Target, trigger factor from Rhodobacterales: MRVLTDFEGAWQFEREITHADGTVARARGMAQFTPDNDGLAYRETGEIDVNGQVLTFERAYQWQADLSVHFDDGRYFHAVPPNGGQATHFCDPDTYVVTYDFVGWPTWIAKWAVSGPKKDYVMQTRYSPVSA

Starting design, a 69-residue minibinder: MKFIIRLKKFDPNDLKGIVFALIFAAKVFSPPDKLEVILDDKDKKILKKYLKKIGDKEAEEIFKEYFDI

A model of the two together, with the target as the first chain:
């Protein structure tokens, strides 16, 4: 059973995105959970290779003590099940089905299955603690 | 929420590949929030000219909506 403080610190990640059109892109990078008021500010940076083109990217979320996850503007995204499992978020017109797997903790997996009129992809991210 | 992306290398000999990668990023990294691309103005002008040349209306709409190009 996970609690918010389990996530604090630095994580390396590897990511694979499979789009319905058959495109497979791979990314890697770093994520950091840092204390911010009553929760943790999540920030990731990384590189993704899309058919030989390399993009760098940054993303941010806010995680709260109840394991709710919010976008950086405060809007609710979903809640992380403390024992792992599925959470669904509808952001009209798109549906986000997010699955968490904590069986191999401190390595953990977040899977996003995203569908909508212009979106149809699965993104899986494997997080590992950064070695000291 | 703002997703920030940057091409690591802008190769004007592979404009088709650059356009494909940026459209992919728009579809994957743009949840309900804005996606911001970091390109200098010279590279934006090259992409805009290329998009007009090929006449792909779907690509033009995506670039206007997500990249202001």
């Amino acid at each position: 059973m996970r609690v918010l403080t389990d996530f604090e610190g630095a994580w390396q990640f590897e990511r694979e995105i499979t789009h319905a059109d058959g495109t497979v892109a791979r990314a890697r990078g770093m994520a950091q959970f840092t204390p911010d008021n009553d929760g943790l500010a999540y920030r990731e940076t990384g590189e993704i290779d899309v058919n030989g083109q390399v993009l760098t990217f940054e993303r941010a979320y806010q995680w709260q003590a109840d394991l709710s996850v919010h976008f950086d503007d405060g809007r609710y995204f979903h809640a992380v099940p403390p024992n792992g499992g599925q959470a669904t978020h509808f952001c009209d017109p798109d549906t986000y089905v997010v699955t968490y797997d904590f069986v191999g903790w401190p390595t953990w997996i977040a899977k996003w299955a995203v569908s909508g009129p212009k979106k149809d992809y699965v993104m899986q991210t494997r997080y590992s603690p950064v070695s000291a | 929420m703002k997703f920030i992306i940057r091409l690591k290398k802008f190769d004007p000999n592979d404009l088709k590949g650059i356009v494909f990668a940026l459209i992919f990023a728009a579809k994957v990294f743009s949840p309900p929030d804005k996606l911001e691309v970091i390109l200098d103005d010279k590279d934006k002008k090259i992409l805009k000219k290329y998009l007009k040349k090929i006449g792909d209306k779907e690509a033009e709409e995506i670039f206007k909506e997500y990249f202001d190009i």

The site centers on an exposed edge of a target β-sheet, where target Val54, Thr56 and Glu58 form backbone hydrogen bonds with binder Lys8, Arg6 and Ile4. Beside it, the binder's first helix lays Phe20, Ala21, Phe24 and Val28 across a largely nonpolar surface that includes target Ile17, Thr23, Ala25, Val50 and Tyr121. The loop after that helix reaches target Phe71 and Lys119.

All structures and binding outcomes here are computational estimates, and none has been measured. Mutations are always in the binder. Each candidate is built on and compared with the running best, initially the starting design, and its mutations carry forward only where stated.

## Candidate 1

With tyrosine in place of Ile4, asparagine in place of Ile5 and glutamine in place of Ile18, the binder is predicted to bind more weakly. Tyr4 keeps the strand pairing and adds a hydrogen bond to target Glu58, and Gln18 in the helix settles against target Gln53. Binder Met1, however, loses its hydrogen bond to target Asp72. Removing two strand-favoring isoleucines may cost more than the new contacts return.

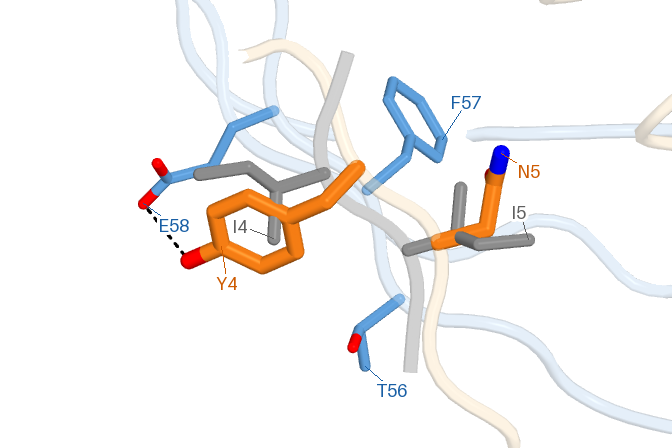
Tyrosine and asparagine in place of Ile4 and Ile5 near target Thr56, Phe57 and Glu58, with old side chains gray, new ones orange and target residues blue. These views use one predicted model apiece and draw its polar contacts as dashes; the text counts only contacts that most of the models share.

## Candidate 2

Arginine in place of Ile4 and isoleucine in place of Phe24 give a large predicted loss. Arg4 preserves the pairing with target Glu58. In the helix, Phe24 spans target Ile17, Thr23, Ala25 and Val50, whereas Ile24 reaches only His19 and Val50. The smaller, branched side chain probably covers this broad patch poorly, though the two mutations are not separated.

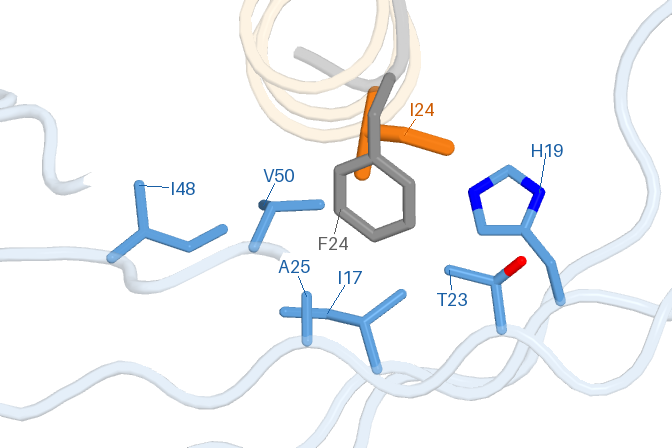
Isoleucine in place of Phe24, among target Ile17, His19, Thr23, Ala25 and Val50.

## Candidate 3

Glutamate in place of Lys9, valine in place of Phe29 and glutamate in place of Asp33, all in loops, leave predicted binding essentially unchanged. Positions 9 and 33 only graze the target in either form. Val29 gives up packing against target Ile48, and its backbone takes over the hydrogen bond to target Lys119 from binder Ser30.

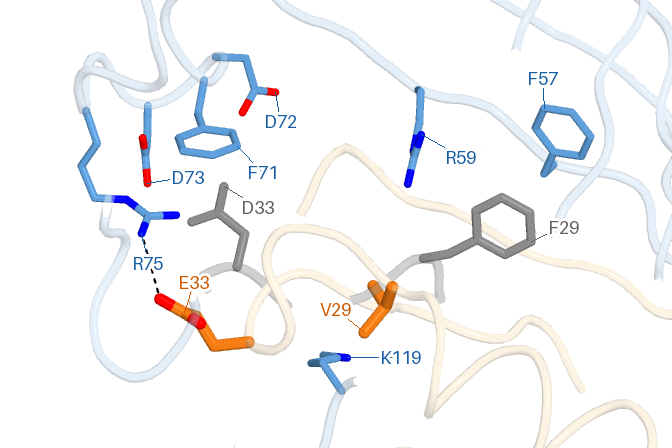
Glutamate and valine in place of Asp33 and Phe29, near target Phe71, Arg75 and Lys119.

## Candidate 4

Methionine in place of Arg6, aspartate in place of Ile18 and glutamine in place of Pro32 are together predicted to be deleterious. Contacts at positions 6 and 18 hardly change. Gln32 keeps the proline's contact with target Phe71 and adds hydrogen bonds to target Arg75, Asp94, Tyr96 and Lys119. These contacts do not explain the loss, which might reflect a floppier loop without proline.

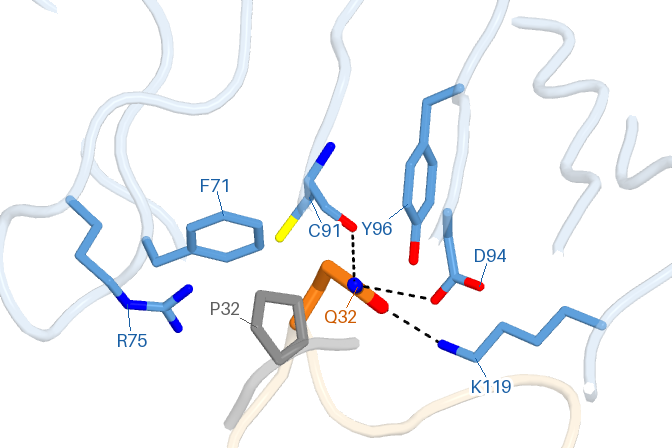
Glutamine in place of Pro32, with target Phe71, Arg75, Asp94, Tyr96 and Lys119.

## Candidate 5

The pair of methionine in place of Phe20 and isoleucine in place of Pro31 is predicted to be neutral. Met20 loses the ring's packing against target Thr23, Val50 and Asn51. In the loop, Ile31 makes fuller contact with target Tyr96, and binder Ser30 gains a hydrogen bond to target Lys119, so the changes may offset each other.

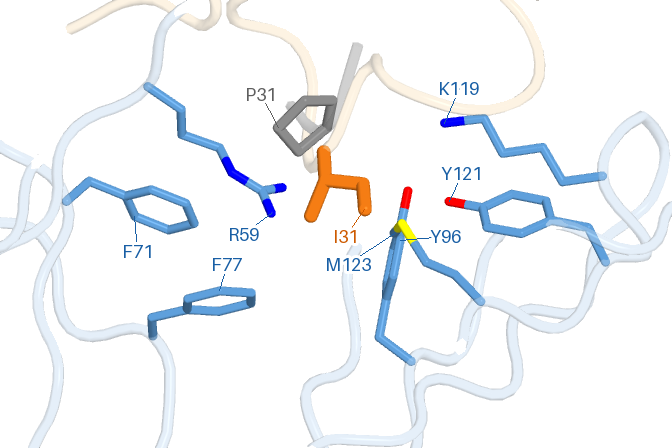
Isoleucine in place of Pro31, near target Phe71, Phe77, Tyr96 and Lys119.

## Candidate 6

With serine in place of Asp14, tryptophan in place of Val28 and glutamate in place of Asp33, predicted binding is about the same. Trp28 keeps the helix's contacts with target Ile17 and Tyr121 and extends to Ile48, Phe57 and Met123. Glu33 forms a salt bridge with target Arg59, while Ser14 drops the hydrogen bond to target Gln53. A more extensive interface does not by itself bring a predicted gain.

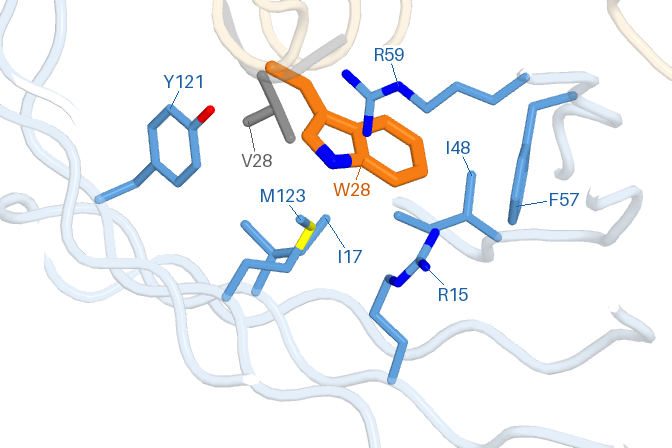
Tryptophan in place of Val28, among target Ile17, Ile48, Phe57, Tyr121 and Met123.

## Candidate 7

The first strand receives leucine in place of Phe3, serine in place of Ile5 and glutamate in place of Leu7, and predicted binding is reduced. Positions 3 and 7 no longer rest against target Arg59 and Leu55, and the backbone pairing with target Thr56 and Glu58 disappears. Nonpolar side chains on this face probably help hold the strand against the target's sheet.

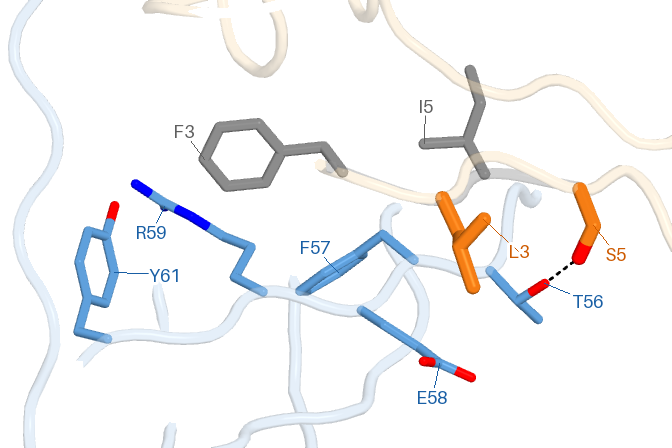
Leucine and serine in place of Phe3 and Ile5, along target Thr56 to Arg59.

## Candidate 8

Leucine in place of Arg6, proline in place of Leu22 and serine in place of Ala25 are predicted to be strongly deleterious. The complex cannot be modelled reliably, so the new contacts are unknown. Before mutation, Arg6 pairs with target Thr56 and the two helix residues only brush target Leu55. Proline lacks a backbone amide hydrogen, making a disrupted helix one plausible cause.

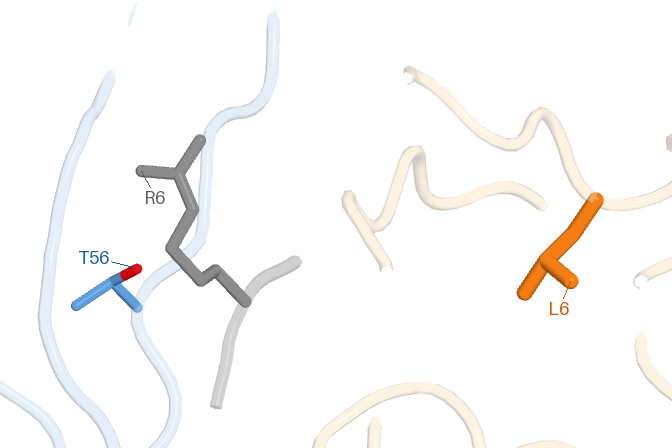
Leucine in place of Arg6 beside target Thr56, with the variant laid onto the earlier design's pose.

## Candidate 9

With valine in place of Phe29 and proline in place of Ser30, the design is predicted to bind more tightly and becomes the running best, carrying both forward. Val29 leaves target Ile48 and takes over the backbone hydrogen bond to target Lys119, while Pro30 meets target Arg59 and Trp112. Binder Pro31 now nestles against target Phe77 and Tyr96, and binder Lys27 against target His19.

Proline may stiffen the loop in a shape that suits this aromatic patch. Val29 also appears in candidate 3 without a predicted gain, which hints at Pro30 or the combination, but neither is tested alone.

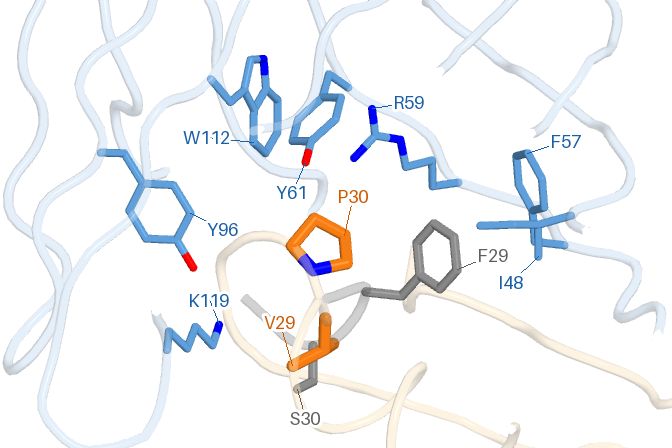
Valine and proline in place of Phe29 and Ser30, with target Ile48, Arg59, Trp112 and Lys119.

## Candidate 10

Lysine in place of Phe24 and glycine in place of Pro31 reduce predicted binding. Lys24 gains a salt bridge to target Asp21 but abandons target Ile17 and Ala25. Gly31 loses the proline's packing with target Phe71, Phe77, Tyr96 and Trp112, along with its backbone hydrogen bond to target Tyr61. The new charge pair apparently cannot repay the nonpolar contact lost at both sites.

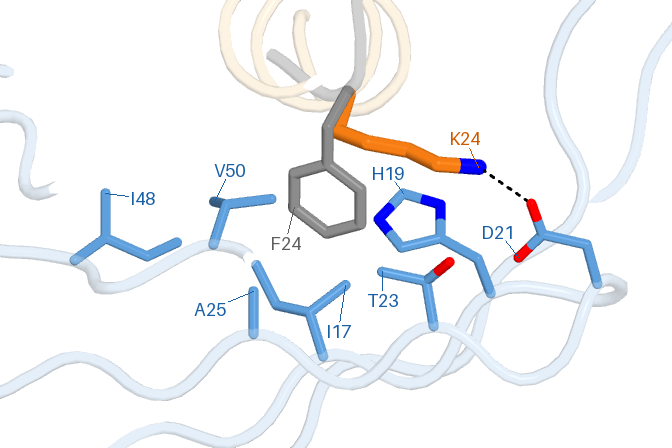
Lysine in place of Phe24, near target Ile17, His19, Asp21, Thr23 and Val50.

## Candidate 11

Tryptophan in place of Phe3, lysine in place of Asp14 and tyrosine in place of Leu22 are predicted to be neutral overall. Trp3 lies against target Phe57 and Arg59, as phenylalanine does. Lys14 gives up the hydrogen bond to target Gln53, a change perhaps balanced by closer contact between Tyr22 and target Leu55.

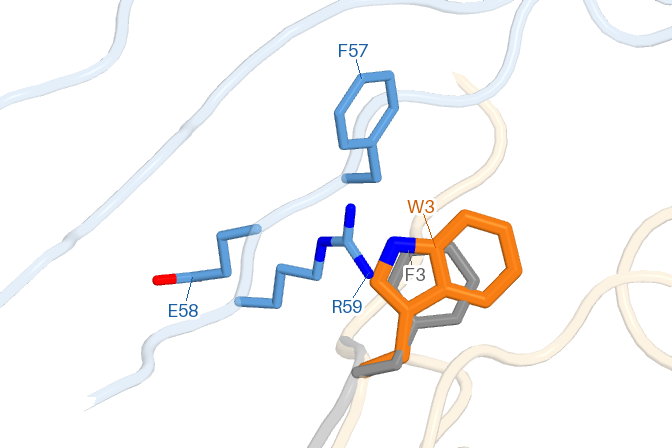
Tryptophan in place of Phe3, beside target Phe57, Glu58 and Arg59.

## Candidate 12

A binder with leucine in place of Ile5, histidine in place of Arg6 and glutamine in place of Leu22 is predicted to bind much worse. Leu5 keeps target Phe57 and adds Leu55, and His6 still pairs with target Thr56. Gln22 loses a marginal contact with target Leu55, and binder Lys27 leaves target His19. These modest shifts do not account for so large an effect.

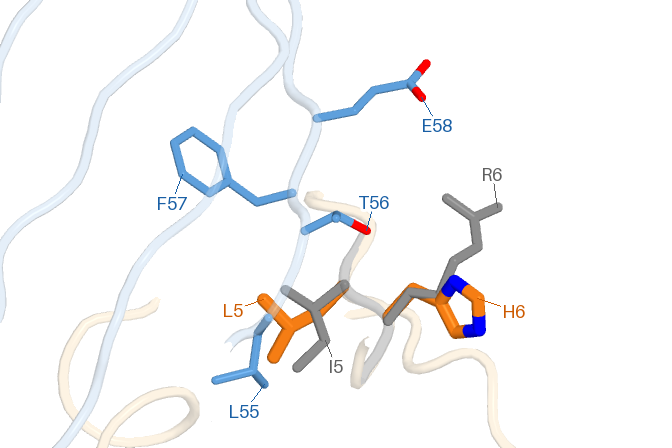
Histidine and leucine in place of Arg6 and Ile5, along target Leu55 to Glu58.

## Candidate 13

Arginine in place of Lys8 and valine in place of Ala21 bring a predicted loss. Arg8 retains the salt bridge to target Glu47 but no longer packs against it. Val21 touches the same target residues as alanine, Val50, Gln53 and Leu55, while binder Phe20 loses target Asn51. Valine's extra bulk and lower helix propensity may unsettle this closely fitted stretch.

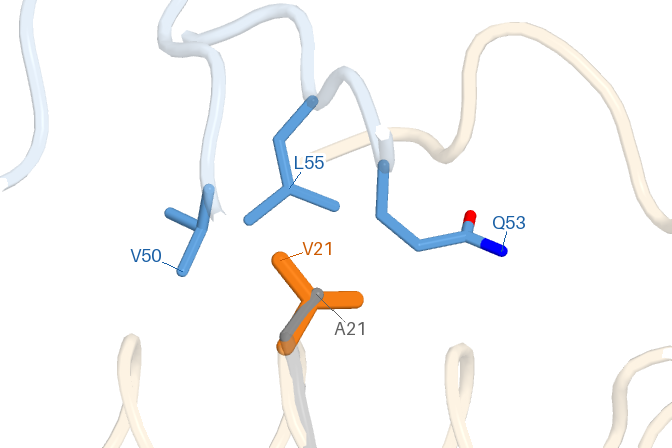
Valine in place of Ala21, facing target Val50, Gln53 and Leu55.

## Candidate 14

With tyrosine in place of Phe3, leucine in place of Ala25 and isoleucine in place of Pro32, the binder is predicted to bind more weakly. Leu25 reaches from the helix to target Ile48 and Leu55, but Tyr3 loses target Phe57 and Ile32 comes away from target Phe71. As in candidate 4, replacing Pro32 accompanies a predicted loss, suggesting that it helps shape the loop.

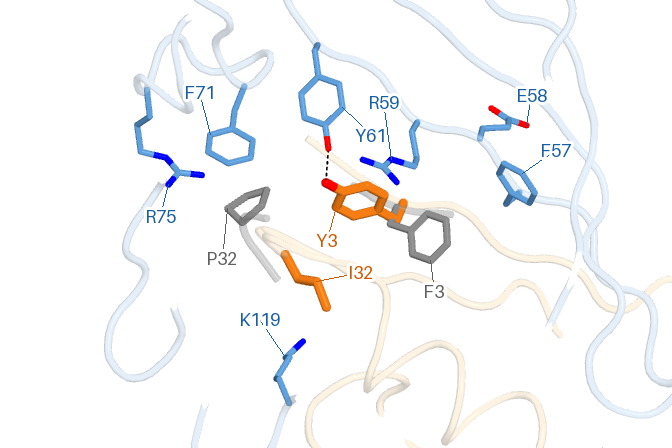
Tyrosine and isoleucine in place of Phe3 and Pro32, with target Phe57, Arg59 and Phe71.

## Candidate 15

Histidine in place of Arg6, threonine in place of Asp14 and tyrosine in place of Phe24 sharply reduce predicted binding. Tyr24 keeps the ring's contacts and adds a hydrogen bond to the backbone of target Ile17, while Thr14 loses the bond to target Gln53. Burying a hydroxyl may be costly. His6, shared with candidate 12, is also suspect despite its intact strand pairing, so the cause is unresolved.

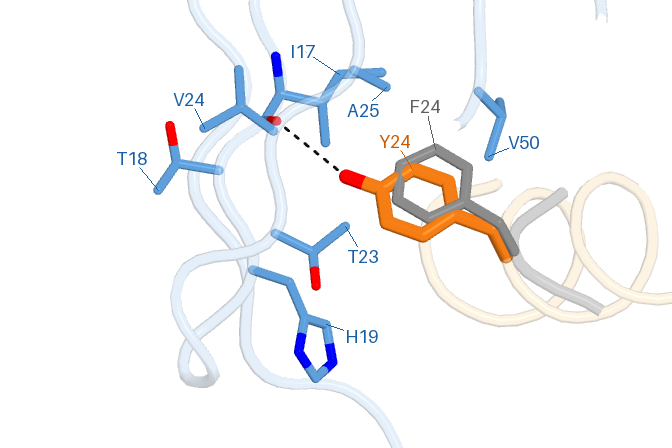
Tyrosine in place of Phe24, among target Ile17, Thr23, Ala25 and Val50.

## Candidate 16

Methionine in place of Phe3, serine in place of Leu7 and glutamate in place of Gly17 produce a large predicted loss. Met3 slips off target Phe57 and Arg59, and Ser7 off target Leu55. Glu17 in the helix leans on target Gln53, which loses its hydrogen bond to binder Asp14. As in candidate 7, a polar residue at position 7 may help loosen the strand.

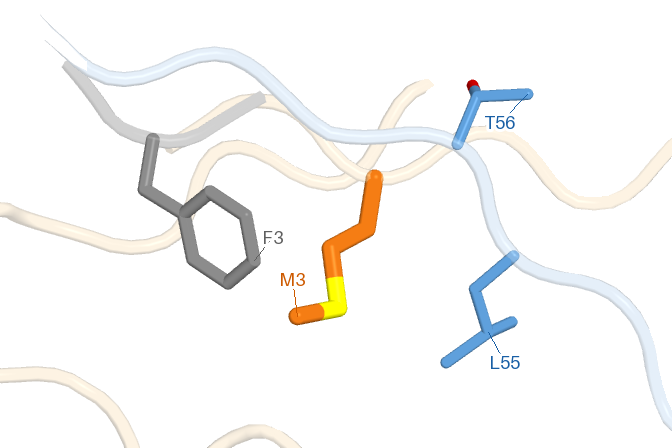
Methionine in place of Phe3 near target Leu55 and Thr56, with the old binder laid onto the new pose.

## Candidate 17

With aspartate in place of Phe24 and tyrosine in place of Lys27, the design is predicted to bind far more weakly. Asp24 hydrogen-bonds to target His19 but loses target Ile17, Thr23 and Ala25, and position 27 shifts from target His19 to Lys118. A short, charged side chain is probably a poor match for the surface that phenylalanine covers.

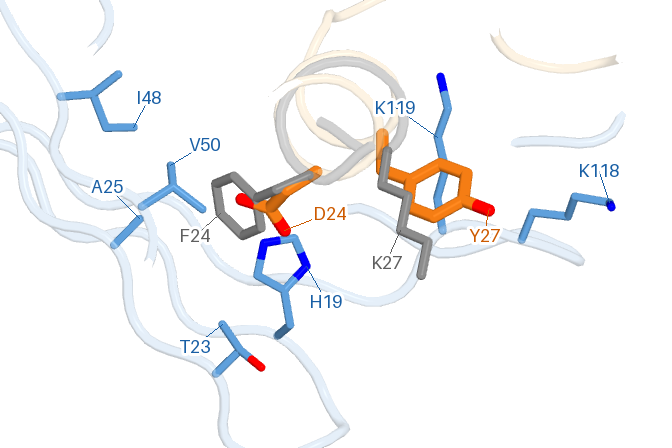
Aspartate and tyrosine in place of Phe24 and Lys27, near target His19, Val50 and Lys118.

## Candidate 18

Tyrosine in place of both Phe20 and Val29 is predicted to be deleterious. Tyr20 trades packing against target Thr23 for a hydrogen bond, and Tyr29 merely keeps the backbone bond to target Lys119. Binder Pro31 loses target Phe71 and binder Asp33 its salt bridge to target Lys119, suggesting a less well seated loop.

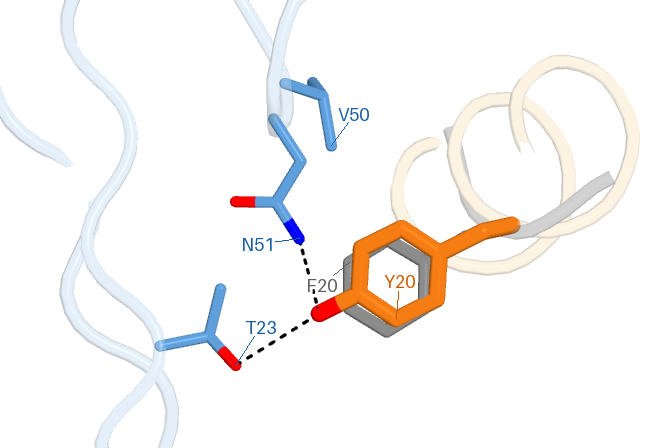
Tyrosine in place of Phe20, beside target Thr23, Val50 and Asn51.

## Candidate 19

Asparagine in place of Met1, leucine in place of Phe3 and proline in place of Leu7 improve predicted binding, and all three enter the running best. Asn1 keeps the backbone hydrogen bond to target Asp72, and its side chain adds bonds to the backbone of target Ala60 and Asp72. Leu3 retains target Arg59 but not Phe57. Pro7 stays on target Leu55, now joined by binder Leu22. The new hydrogen bonds may anchor the N-terminus, though no mutation is isolated.

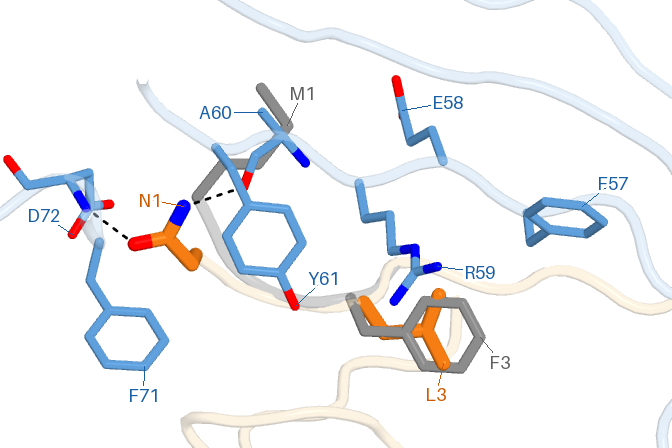
Asparagine and leucine in place of Met1 and Phe3, with target Arg59, Ala60, Phe71 and Asp72.

## The resulting design

The best design overall is candidate 19, which combines Asn1, Leu3 and Pro7 with Val29 and Pro30 from candidate 9. It is predicted to bind much more tightly than the starting design, and its interface is modelled with confidence.

Final sequence: NKLIIRPKKFDPNDLKGIVFALIFAAKVVPPPDKLEVILDDKDKKILKKYLKKIGDKEAEEIFKEYFDI

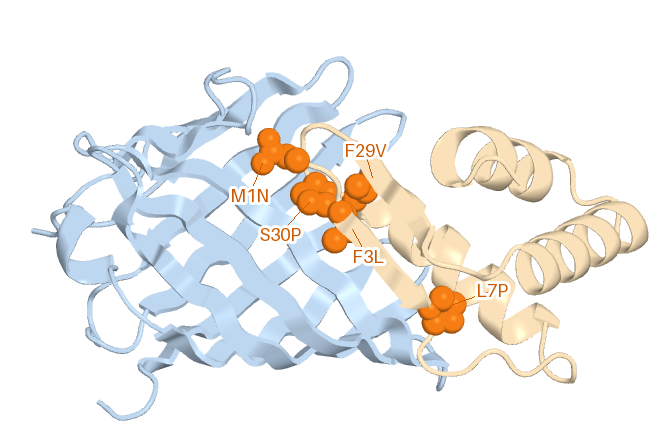
The whole final complex, with the target pale blue, the binder pale orange and side chains that differ from the start as orange spheres.

## What this target wants from a binder

Because every candidate combines mutations, preferences at single positions are inferences. The predictions favor a binder strand paired with target Val54, Thr56 and Glu58, with nonpolar side chains at binder positions 3, 5 and 7 lying on target Arg59, Phe57 and Leu55. At binder position 1, they favor a side chain such as asparagine that can hydrogen-bond to the target's backbone.

On the binder's helix, they favor a small alanine at 21 and phenylalanine at 24, flanked by nonpolar residues at 20 and 28. In the following loop, they favor valine at 29 and prolines at 30 to 32, set against target Arg59 and the aromatic patch of Phe71, Phe77 and Tyr96.

Binder changes that accompany predicted losses, and so seem best avoided, include polar residues at 5 or 7, proline within the helix, and every tested replacement of Arg6, Phe24 or Pro32. Added hydrogen bonds and salt bridges often bring no predicted gain, especially when existing nonpolar packing is given up.